The target is 1-acyl-sn-glycerol-3-phosphate acyltransferase from Pectinatus, and the binder is a nanobody.

Target sequence: MNFGYRFLHRFFYIIYKVFFSAKSYNAQEVPYDGGLIIAANHLSNWDPMLISCFLKRPVGYMAKQELFNVPVLGMALKNLYSFPVRRGAFDKTAIKTAINRLKGGECMGVFPEGHRSKDGKMQQAATGVALIAAKTQVPVIPTAVINTNKIFKLGSFFPVIKVIYGQPLYYTGDKVDKAQLQEFTDKIMQQIQNLINSDKT

Starting nanobody, numbered sequentially along the chain: QVQLVESGGGLVQPGGSLRLSCAASGSIDSFNFVGWYRQAPGEQRESVASMTRKGKAFYADSVKGRFTISRDNAKNTVALQMNSLKPEDTAVYYCHAHEGRKPDVNQYWGQGTQVTVSS

Everything said here about structure and binding comes from computational prediction, and none of it has been measured.

Design 1: R101->K

The first mutation, R101->K, lies in CDR3 of the binder. It is predicted to be advantageous, so K101 was carried forward into the baseline. Before the change, R101 only grazed D33, a loop residue of the target, and K101 did much the same. Both side chains are positively charged, which suits an acidic neighbor, so the swap kept the chemistry while changing the shape. The one contact gained was elsewhere, where the binder's N32 added a hydrogen bond to D33. The contacts at position 101 itself do not account for the improvement.

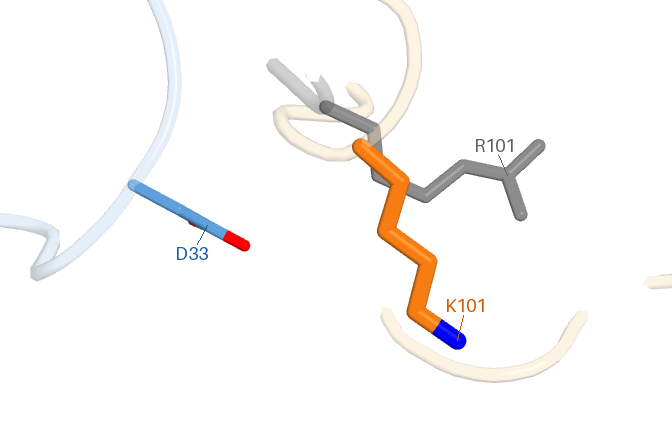
R101->K in the binder, with the old side chain in gray, the new one in orange and the target's D33 in blue. These views use one predicted model apiece and draw its polar contacts as dashes; the discussion ignores those that don't recur across predictions.

Design 2: K56->I

This design carried K56->I, in CDR2. It is expected to be a far weaker binder than the baseline, which was kept. In the baseline, K56 lay against E29, an acidic residue on a helix of the target. I56 still touched E29, and the binder's K54 moved into contact with it too, but N32 lost its hydrogen bond to D33. A likely reason for the large drop is charge: lysine can offset the negative charge of E29, whereas isoleucine sets an uncharged, greasy side chain beside it. Touching the same residue is not the same as suiting it.

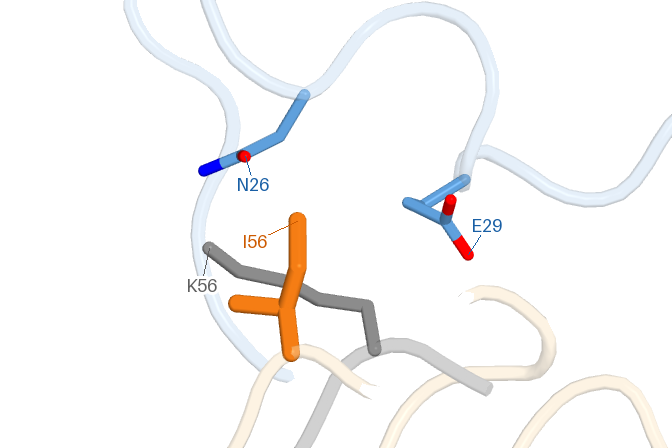
K56->I in the binder, with the target's N26 and E29.

Design 3: T52->S

The mutation here was T52->S, also in CDR2. By the score it was inferior to the baseline, though not drastically so, and T52 stayed. Threonine had made a hydrogen bond to the target's E29 and packed against it, and serine, which keeps the hydroxyl group but lacks a methyl group, did both as well. Around it, Q44 came into contact with E183 and S50 formed a hydrogen bond to Q167, while N32 lost its hydrogen bond to D33 and F33 lost its contact with P139. The loss of those two contacts may have outweighed the gains, but the contacts at position 52 alone would not have foretold the result.

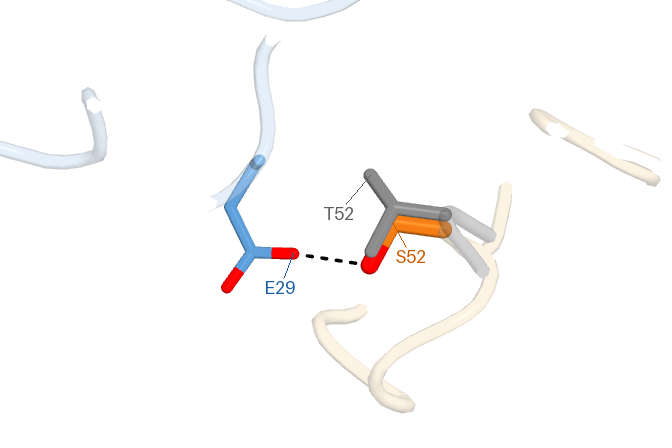
T52->S in the binder, with the target's E29.

Design 4: N106->H

N106->H changed a CDR3 residue. The mutation is predicted to be tolerated, scoring about level with the baseline, which was left as it was. N106 had used its side chain to hydrogen-bond to the backbone of T136 and Q137, in and beside a loop of the target. H106 held no lasting contact with the target at all. Since the score hardly moved, those hydrogen bonds were probably not essential to the predicted binding.

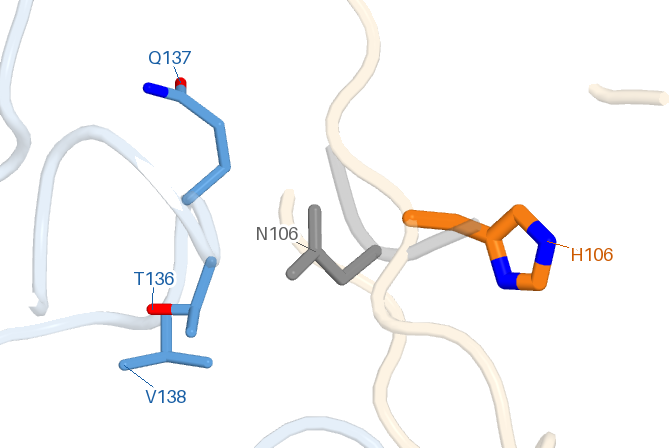
N106->H in the binder, with the target's T136, Q137 and V138.

Design 5: N106->A

The same position was changed again, this time by N106->A. The outcome was very different: the mutation is predicted to be severely damaging, and N106 remained in the baseline. The model did not settle on a trustworthy placement for the altered binder, so no new contacts can be read. Alanine cannot make the side-chain hydrogen bonds of asparagine, but histidine had lost them too at little cost. Perhaps the position needs a larger or polar side chain, whether or not it touches the target.

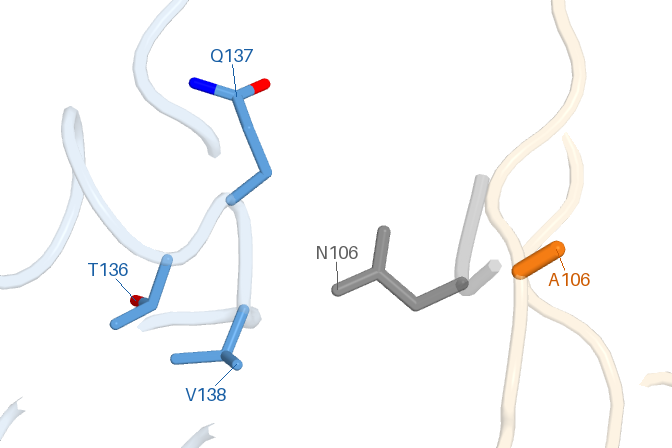
N106->A, with the variant laid onto the earlier design's pose near the target's T136, Q137 and V138.

Design 6: F33->P

In CDR1, F33->P replaced a large aromatic residue with a small, rigid one. This was a much poorer predicted binder, and the baseline kept its phenylalanine. F33 had packed against P31, P139, I141 and P168 of the target, a largely nonpolar group. With proline in place, the prediction gave no dependable arrangement of the two proteins. The simplest inference is that proline is too small to replace the broad nonpolar surface of the phenylalanine ring.

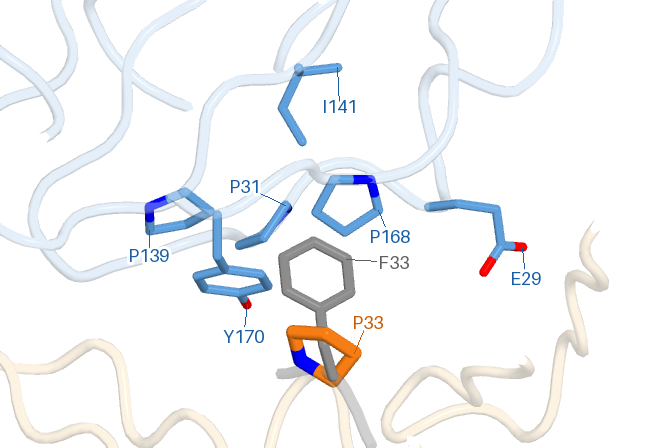
F33->P in the binder, with the target's E29, P31, P139, I141, P168 and Y170.

Design 7: N32->S, K56->D and P103->G

Three mutations came together: N32->S in CDR1, K56->D in CDR2 and P103->G in CDR3. The combination is expected to be a far weaker binder, and none of the three was retained. In the baseline, N32 packed on P31 and hydrogen-bonded to D33, K56 lay against E29, and P103 came only marginally near K103, G104 and G105 of the target. The variant yielded no interface that could be relied on. K56->D is a plausible contributor, since it would place a negative charge near the negative E29, but the three effects cannot be separated.

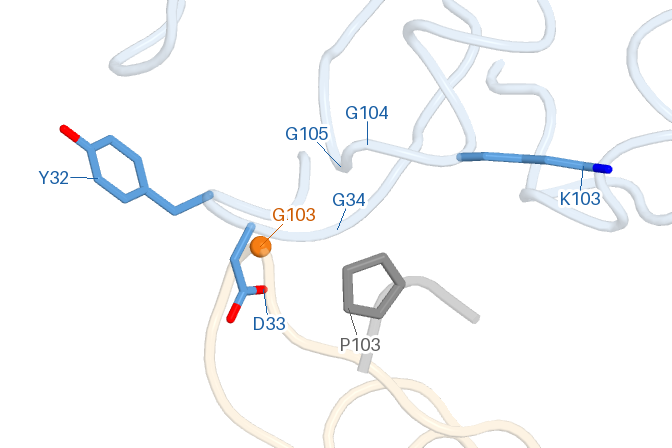
P103->G, with the variant laid onto the earlier design's pose near the target's Y32, D33, G34, K103, G104 and G105.

Design 8: H96->Y

H96->Y exchanged one aromatic CDR3 residue for a bulkier one. It is predicted to be strongly damaging, so H96 was kept. Histidine had packed on Y170, a loop residue of the target, and tyrosine might have been expected to do likewise. Instead, the computed complex became too uncertain to interpret. The added size may be hard to accommodate here, but the known contacts do not show why.

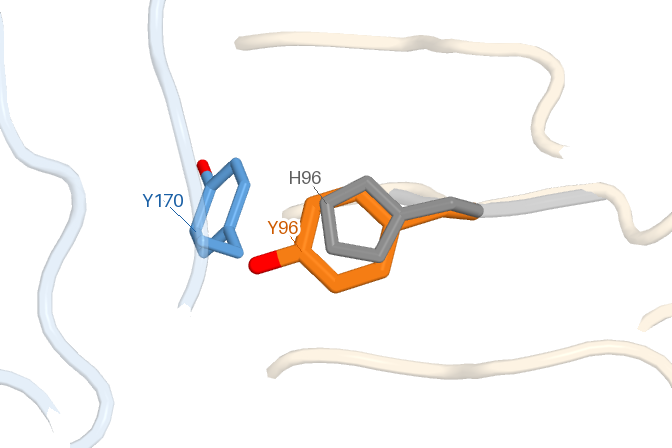
H96->Y, with the variant laid onto the earlier design's pose near the target's Y170.

Design 9: N32->T, H98->N and Q107->E

This design combined N32->T in CDR1 with H98->N and Q107->E in CDR3. By the score it was greatly inferior, and the baseline was unchanged. N32 had contacted P31 and D33, H98 had packed on P139 and Y170 with a hydrogen bond to Y170, and Q107 had hydrogen-bonded to Q137 while also packing on Y170. No credible pose remained from which to judge the replacements. One possible cause is the loss of the aromatic ring at position 98, beside a proline and a tyrosine, yet any of the three mutations could be responsible.

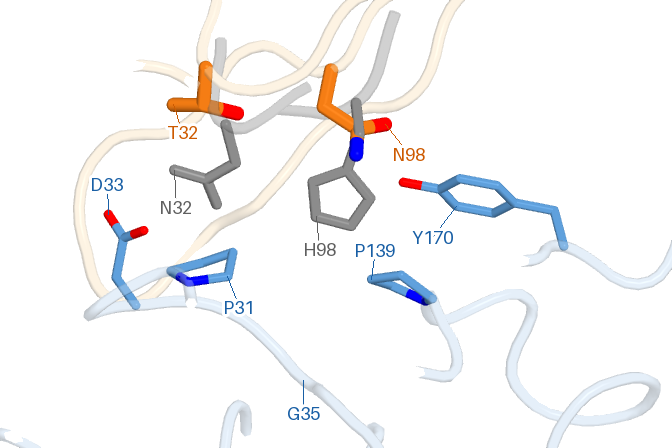
N32->T and H98->N, with the variant laid onto the earlier design's pose near the target's P31, D33, G35, P139 and Y170.

Design 10: Y59->S

Y59->S altered a CDR2 residue at the margin of the interface. The result was a far poorer predicted binder, and Y59 was retained. The tyrosine had made only slight contact with the target's Q167, and the serine variant was not placed with any certainty. So small a contact does not explain so large a loss. Y59 may matter mainly within the nanobody, where a large aromatic side chain can help support a loop, though the contacts listed for the target cannot confirm this.

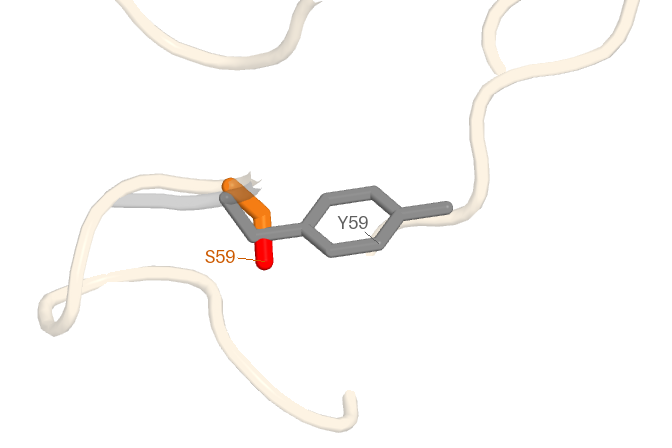
Y59->S, with the variant laid onto the earlier design's pose and no target residue close enough to be drawn.

Design 11: K54->R

The mutation K54->R, in CDR2, kept the positive charge but changed the group that carries it. It is a better predicted binder than the baseline, and R54 was carried forward. K54 had made only faint contact with Q28 and E29 on the target's helix. R54 packed against both and formed a salt bridge with E29. This fits simple chemistry: arginine is larger than lysine and, like it, pairs well with an acidic residue.

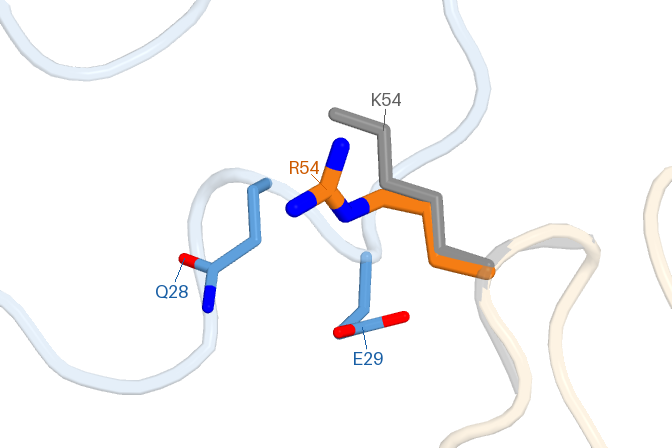
K54->R in the binder, with the target's Q28 and E29.

Design 12: T52->I, H98->N and Q107->F

Three mutations were again made at once: T52->I in CDR2, and H98->N and Q107->F in CDR3. Together they are predicted to be highly damaging, and the baseline stood. T52 had hydrogen-bonded to E29, H98 had packed on P139 and Y170, and Q107 had hydrogen-bonded to Q137 and packed on Y170. The model offered no reliable view of what replaced these contacts. Isoleucine and phenylalanine have no side-chain group able to hydrogen-bond, which may have contributed, but the share of each mutation is unknown.

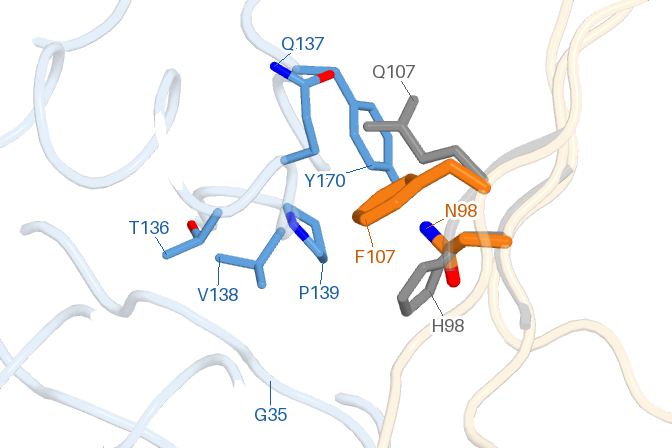
H98->N and Q107->F, with the variant laid onto the earlier design's pose near the target's G35, T136, Q137, V138, P139 and Y170.

Design 13: N32->F, R54->K and P103->L

This design joined N32->F in CDR1, R54->K in CDR2 and P103->L in CDR3. It is expected to be a weaker binder than the baseline, which kept all three original residues. F32 packed on P31, Y32 and D33 of the target but gave up the hydrogen bonds that N32 had made to D33. K54 still touched Q28 but lost both the packing and the salt bridge with E29, while L103 had no steady contact. Elsewhere, R53 gained a hydrogen bond to Y32, R45 lost its contact with T172, and G100 lost a backbone hydrogen bond with G34. The lost salt bridge is a reasonable partial explanation, given the earlier gain from arginine alone.

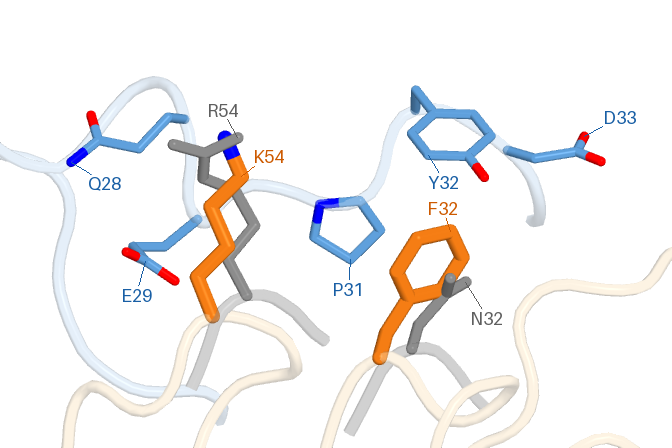
N32->F and R54->K in the binder, with the target's Q28, E29, P31, Y32 and D33.

Design 14: T52->S, H98->Y and G100->A

T52->S in CDR2 was combined here with H98->Y and G100->A in CDR3. By the score the combination was superior, and all three mutations entered the baseline. S52 preserved the hydrogen bond and packing with E29. Y98 kept the contacts of H98 with P139 and Y170 and added P31, while A100 packed on D33 in place of the backbone hydrogen bond that G100 had made with G34. S50 also gained a hydrogen bond to Q167. Against this, N32 lost its hydrogen bond to D33, F33 its contact with I141, and R45 a backbone hydrogen bond to T172. The larger aromatic surface of Y98 may have helped. T52->S had scored worse alone in an earlier baseline, but the benefit cannot be assigned to either of its partners.

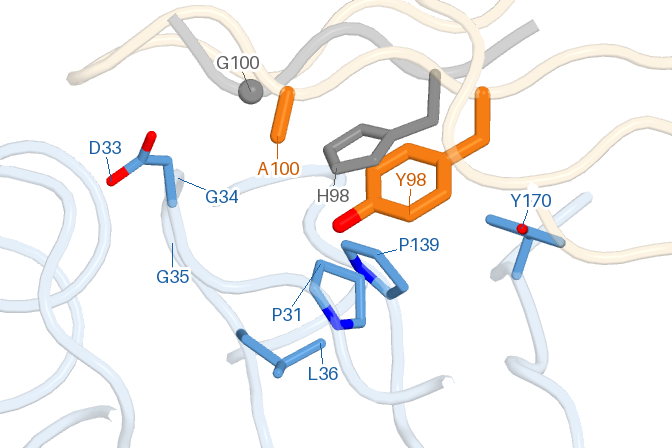
H98->Y and G100->A in the binder, with the target's P31, D33, G34, G35, L36, P139 and Y170.

Design 15: K56->F, P103->G and D104->G

The mutations were K56->F in CDR2 with P103->G and D104->G in CDR3. This was a poorer predicted binder, and the baseline was not replaced. The whole binder shifted on the target. F56 left E29 and packed on Y25, I164 and S198, while G103 and G104 offered little or nothing in contact. N32 moved from P31 to E29, F33 exchanged P31 for N26, and S52 lost its hydrogen bond to E29. An aromatic side chain may favor the less polar surface that F56 found, at the expense of the earlier fit, but the glycines could also have contributed.

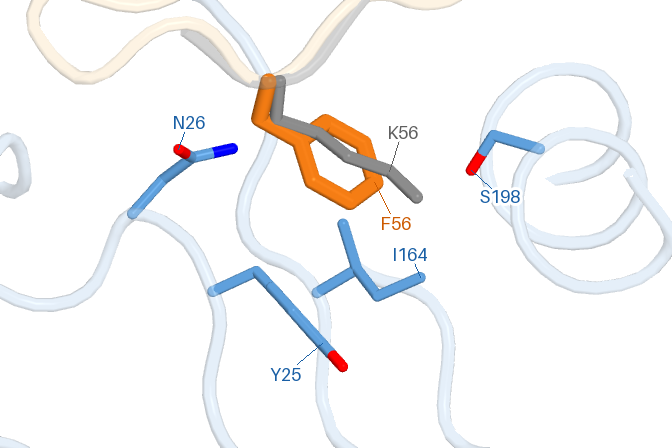
K56->F, with the old binder laid onto the new pose near the target's Y25, N26, I164 and S198.

Design 16: V105->S

V105->S replaced a nonpolar CDR3 residue with a small polar one. It is predicted to be tolerated, with a score nearly equal to that of the baseline, so V105 stayed. Valine had packed on G34 and G35 of the target, and serine only skimmed them. The packing lost was evidently of little consequence to the prediction, perhaps because glycines offer no side chain to pack against.

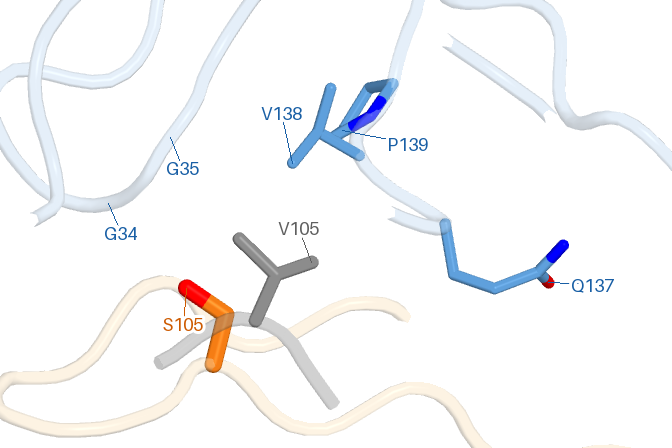
V105->S in the binder, with the target's G34, G35, Q137, V138 and P139.

The final design

The best design was the baseline formed by R101->K, K54->R, and the trio T52->S, H98->Y and G100->A. It is predicted to be a far better binder than the starting nanobody, with a confidently modelled interface.

Final nanobody: QVQLVESGGGLVQPGGSLRLSCAASGSIDSFNFVGWYRQAPGEQRESVASMSRRGKAFYADSVKGRFTISRDNAKNTVALQMNSLKPEDTAVYYCHAYEAKKPDVNQYWGQGTQVTVSS

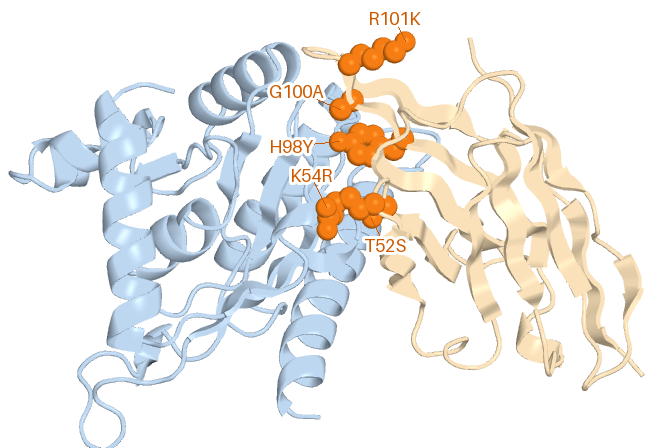
The whole final complex, with the target in pale blue, the binder in pale orange and the side chains that differ from the start as orange spheres.

What this target wants from a binder

The predictions favor positive charge in CDR2 facing the target's E29. Arginine at position 54 has the clearest support, because it helped as a single mutation. Lysine at 56 is also favored: isoleucine alone was strongly damaging, and aspartate and phenylalanine appeared only in combinations that fared worse. At position 52, a small side chain with a hydroxyl group keeps the hydrogen bond to E29. Threonine and serine both did so, and which is better seems to depend on the surroundings.

A second group of contacts involves P31, P139, P168 and Y170 of the target, where aromatic side chains are favored. F33 should be kept, at least in preference to proline. Tyrosine at 98 belonged to an improved combination, while asparagine there occurred only in failing ones. Aromatic residues are not interchangeable, however, since H96 did not accept tyrosine.

Some positions matter more, or less, than their contacts suggest. Y59 scarcely touches the target, yet its loss to serine was costly. Position 106 accepted histidine but not alanine, and 105 accepted serine. Lysine is favored at 101, for reasons the contacts leave open.

Other advice is more tentative. Changes at N32, P103 and Q107 were tried only alongside others, and every such combination scored worse, so keeping the original residues is the cautious choice. Alanine at 100 came with an improvement but was never tested alone. Above all, the predictions warn against removing positive charge near E29 or trimming the aromatic side chains that meet the proline and tyrosine surface.